Biochemist: A glutamate sits at the very end of a helix in our target, a cobalamin biosynthesis protein from Bacillales, and a nanobody is designed to reach around it.

The target sequence is MATWDLRGMKHHVLICNGGTCLRHGGDDVTTAVREEIARLGLDDAVHTTRTRCNGRCQDACVMIVYPQGIWYRQMTPERAKEVVRAHLGEGVPMREWATYEYEGELVLTPAGEREAPSGKRKTEHAAKGVKG

The starting nanobody is DVQLVESGGGLVQPGGSLRLSCAASGRTSDTKAEGWFRQAPGKEREFIGAIGTLTGATYYAVSEKGRFTISRDNSKNTLYLQMNSLRPEDTAVYYCAAYTTVIKAGREEFYAYWGQGTLVTVSS

How do they meet?

Structural biologist: That glutamate is the target's Glu90, numbering each chain sequentially rather than by an antibody scheme. The nanobody's CDR2 hydrogen-bonds to it, while CDR1 and CDR3 rest against it. All structures here, and every rise or fall in binding, are computed predictions that no measurement has confirmed.

Biochemist: What does G52K do in the binder's CDR2?

Structural biologist: Computed binding goes down sharply. Gly52 only grazes target Glu90 and Val92, and with lysine there is no reliable placement of the nanobody. A long side chain probably has no room here.

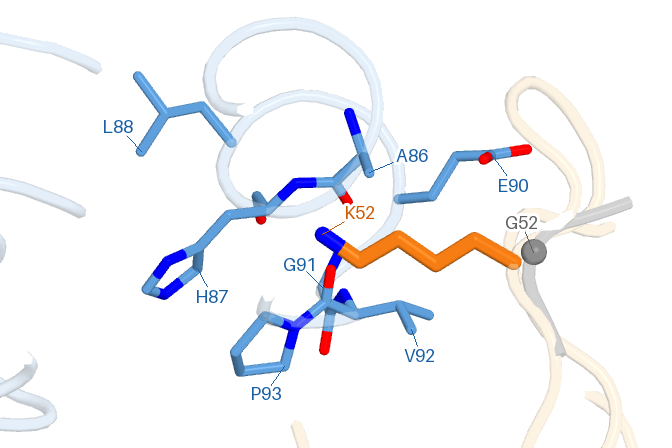
G52K laid onto the earlier pose near target Glu90 and Val92, with the old residue gray, the new one orange and the target blue. Here and below, any dashes link polar atoms that lie close in one sampled model; the text counts only contacts that most of the models share.

Biochemist: And K32H, in CDR1?

Structural biologist: It is disfavored by the calculation. Lys32 leans on target Glu90, whereas the histidine variant's pose is uncertain. Shorter and mostly neutral, histidine may be a poorer partner for that acid.

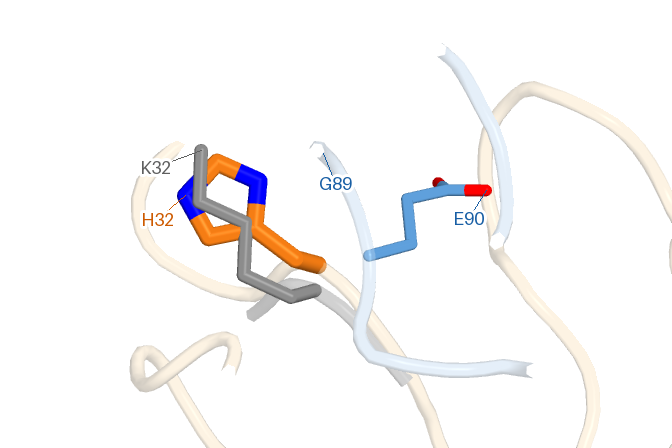
K32H beside target Gly89 and Glu90.

Biochemist: What about A33R next door?

Structural biologist: That comes out far behind in the prediction. Ala33 makes only glancing contact with target Glu90 and Val92, and arginine yields no dependable pose. Its bulk likely outweighs any attraction to the glutamate.

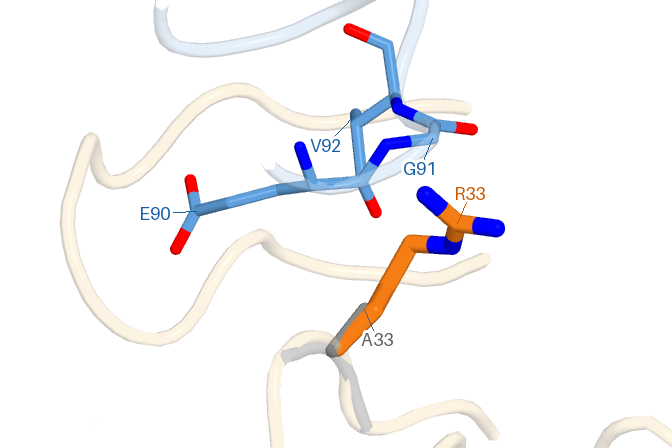
A33R laid onto the earlier pose, with target Glu90, Gly91 and Val92.

Biochemist: How does Y99H fare in CDR3?

Structural biologist: Computed binding is about unchanged. Tyr99 lies against target Glu90 and hydrogen-bonds to the backbone of Glu90 and Gly91, while histidine merely brushes Glu90. Those tyrosine bonds apparently bring little net benefit.

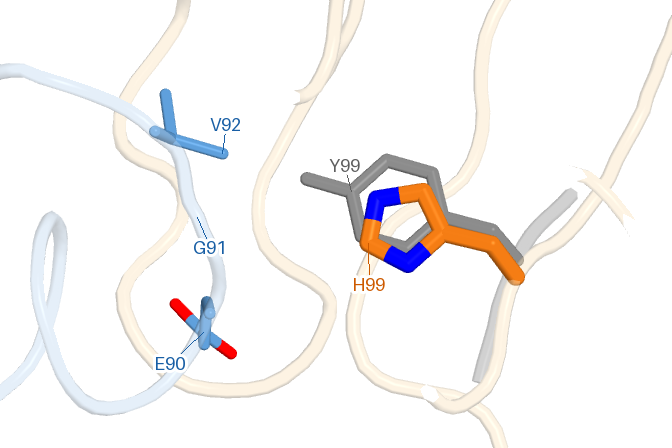
Y99H with target Glu90, Gly91 and Val92.

Biochemist: What happens with T53W in CDR2?

Structural biologist: The prediction hardly moves. Either residue hydrogen-bonds to target Glu90 through its own backbone, so the side chain seems to matter little.

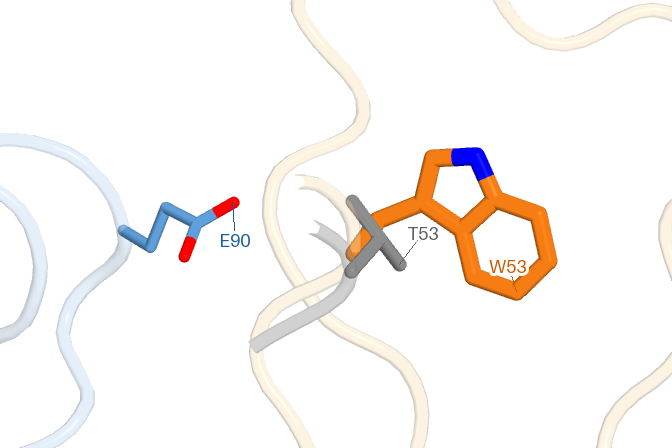
T53W next to target Glu90.

Biochemist: And T53Y?

Structural biologist: It comes out about level, keeping that backbone bond. Binder Val102 gains contact with target Lys10, while hydrogen bonds from binder Tyr99 to target Glu90 and binder Ala105 to target Gly91 disappear. The threonine stays.

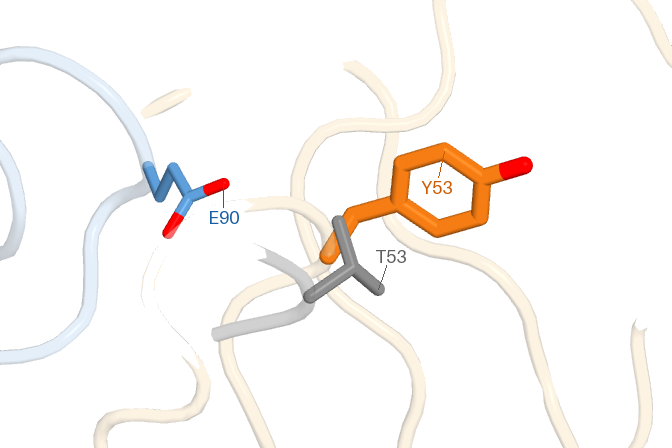
T53Y next to target Glu90.

Biochemist: What does I51D do?

Structural biologist: It is predicted to impair binding severely. Ile51 scarcely reaches target Val92, so its contacts don't explain why the variant lacks a credible pose. Perhaps a charge disrupts the hydrophobic packing that supports CDR2.

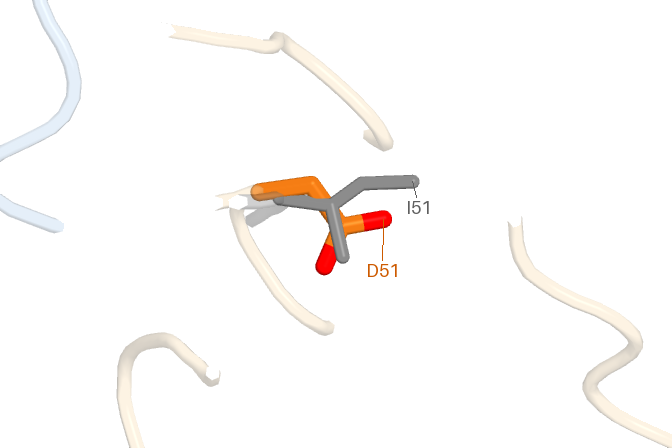
I51D, with no target residue near enough to draw.

Biochemist: How about T55V?

Structural biologist: Computed binding goes down. Thr55 nestles against target Arg85, Ala86 and Glu90, hydrogen-bonding to Glu90 through both backbone and side chain. Valine has a similar shape but gives no trustworthy pose, which suggests the hydroxyl matters.

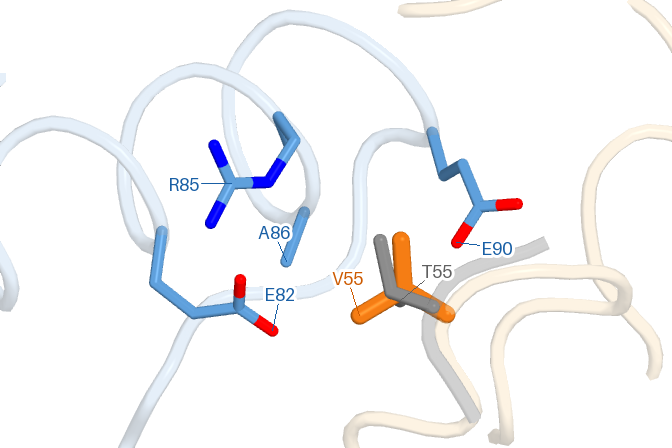
T55V among target Arg85, Ala86 and Glu90.

Biochemist: And V102G in CDR3?

Structural biologist: It is favored by the calculation and becomes the parent sequence, the one that further edits are made on and compared with. Val102 rests on target Leu88, Gly89 and Glu90; glycine instead makes a backbone hydrogen bond to target His11. Removing the branched side chain may let the loop settle differently.

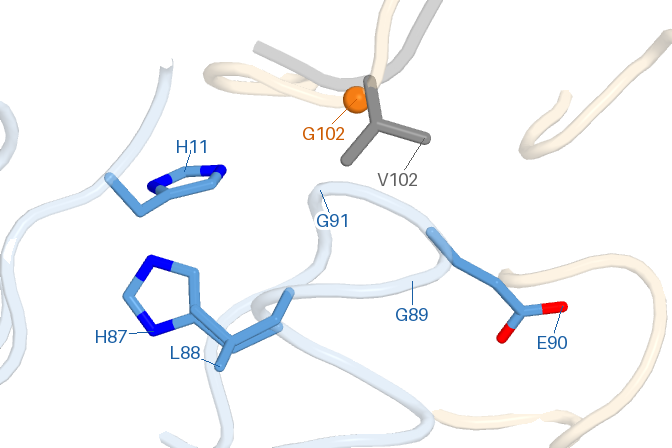
V102G with target His11, Leu88, Gly89 and Glu90.

Biochemist: What does G52K do on this parent sequence?

Structural biologist: It again falls far behind in the prediction. Glycine's light touch on target Glu90 and Val92 gives way to an unreliable pose, so the CDR3 edit seems to have made no room here.

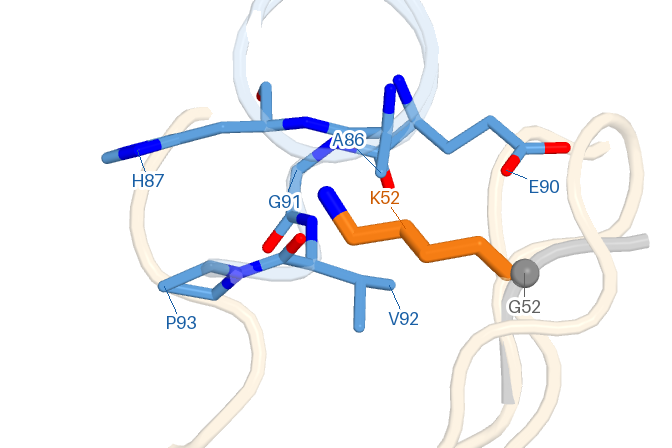
G52K laid onto the parent sequence's pose near target Glu90, Gly91 and Val92.

Biochemist: And G52Y?

Structural biologist: The calculation strongly disfavors it too. Where glycine skims target Glu90 and Val92, tyrosine leaves no convincing pose. Since it is uncharged, size is the likelier problem for both replacements.

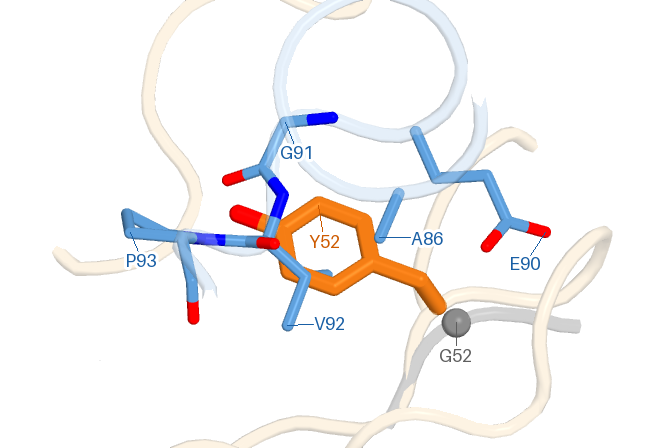
G52Y laid onto the parent sequence's pose near target Glu90, Val92 and Pro93.

Biochemist: What about Y99D?

Structural biologist: It is predicted to improve binding and is carried forward. In this parent sequence Tyr99 only grazes target Glu90 and Gly91, and aspartate just brushes Glu90. Further along the binder, Gly102 gains a backbone-to-backbone bond with target Gly91, Ile103 meets target Lys10 and Lys104 meets target Pro67, though Ile103 loses its backbone bond to target Gln68. The benefit may therefore come from CDR3 reseating.

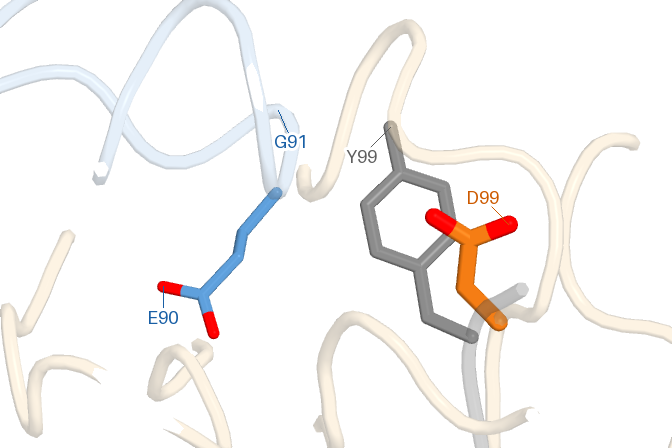
Y99D near target Glu90 and Gly91.

Biochemist: How does K104D fare?

Structural biologist: Computed binding goes up, and the edit joins the parent sequence. Lysine contacts target Pro67 and Gln68; aspartate keeps only Gln68, but binder Ile103 regains its backbone bond to that glutamine. Shedding a positive charge may also suit a loop that passes target Lys10.

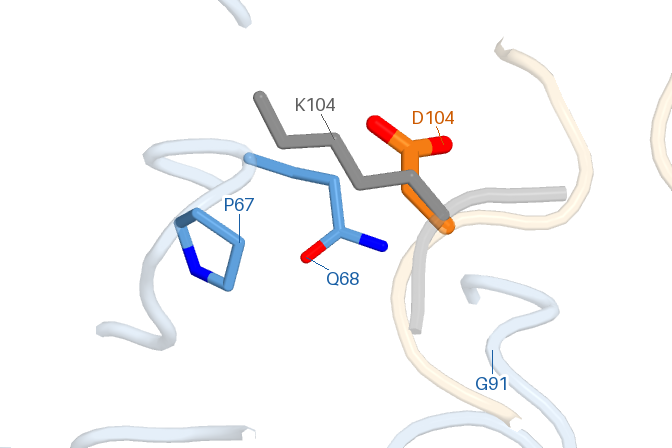
K104D with target Pro67, Gln68 and Gly91.

Biochemist: And I103F?

Structural biologist: It ties in the prediction, so isoleucine stays. Phenylalanine keeps the contacts with target Lys10, Pro67 and Gln68 and adds His11. However, binder Lys32 leaves target Glu90, and binder Thr101 loses its backbone bond to target Lys10, possibly cancelling the gain.

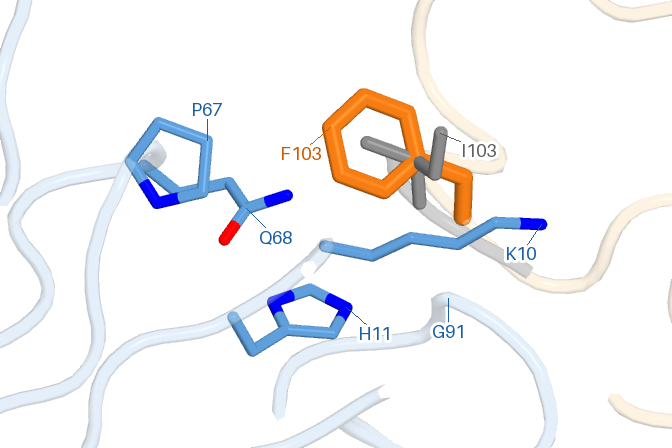
I103F among target Lys10, His11, Pro67 and Gln68.

Biochemist: What does D104I do?

Structural biologist: Computed binding holds about steady, and aspartate is retained. Isoleucine touches target Pro67 as well as Gln68, while binder Ile103 loses its bond to Gln68. The earlier gain thus seems to owe more to removing lysine than to adding an acid or restoring that bond.

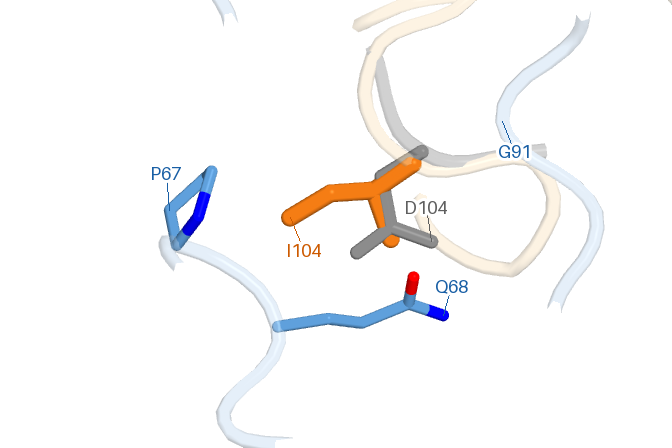
D104I with target Pro67, Gln68 and Gly91.

Biochemist: How about G102S?

Structural biologist: The calculation shows no real preference, so glycine remains. Serine preserves the backbone bond with target Gly91, adds one to His11 and touches Glu90. A small residue appears to fit, though the extra contacts bring no predicted advantage.

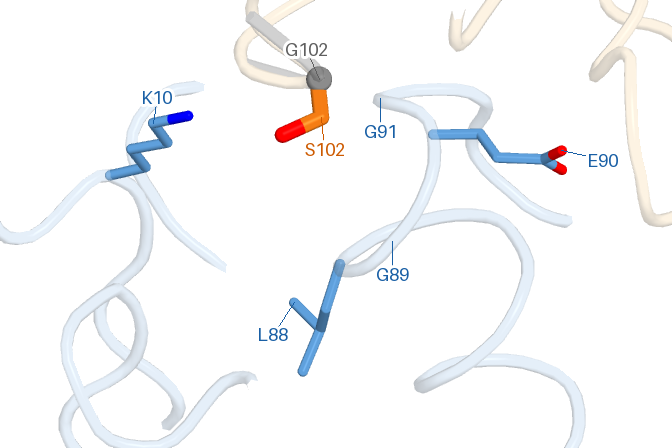
G102S with target Lys10, Glu90 and Gly91.

Biochemist: And T55R, back in CDR2?

Structural biologist: It is predicted to impair binding greatly. Arginine forms a salt bridge with target Glu82 and keeps the backbone bond and packing with Glu90. But threonine's side-chain bond to Glu90 is gone, as is its fit against target Arg85 and Ala86. The salt bridge apparently cannot replace them.

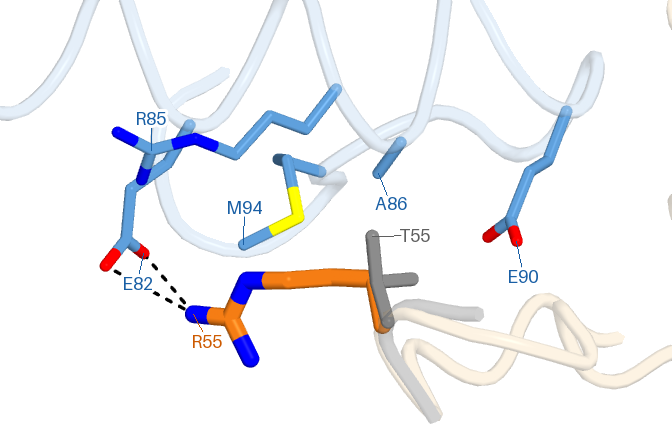
T55R among target Glu82, Arg85, Ala86 and Glu90.

Biochemist: Which variant is best overall?

Structural biologist: The one carrying V102G, Y99D and K104D. It comes out far ahead of the start in the prediction, with a confidently modelled interface.

Its sequence is DVQLVESGGGLVQPGGSLRLSCAASGRTSDTKAEGWFRQAPGKEREFIGAIGTLTGATYYAVSEKGRFTISRDNSKNTLYLQMNSLRPEDTAVYYCAADTTGIDAGREEFYAYWGQGTLVTVSS

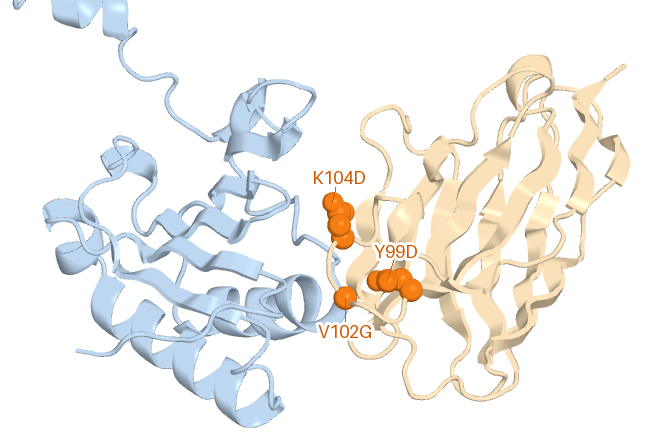
The whole final complex, with the target pale blue, the binder pale orange and side chains that differ from the start as orange spheres.

Biochemist: So what does this target want from a binder?

Structural biologist: The predictions favor a cradle for target Glu90, formed by the binder's Lys32, the backbone of Thr53 and Leu54, and the hydroxyl of Thr55. Alongside it, binder Tyr59 lies on target Pro93 and Arg95, while the CDR3 backbone bonds to target Lys10, Gln68 and Gly91.

Within CDR3, they favor aspartate over tyrosine at 99, glycine or serine at 102, and aspartate or isoleucine rather than lysine at 104. Either isoleucine or phenylalanine serves at 103, and binder position 53 tolerates large aromatics. They disfavor bulk at binder positions 33 and 52, aspartate at 51, histidine at 32, and giving up Thr55's hydroxyl, even for a salt bridge.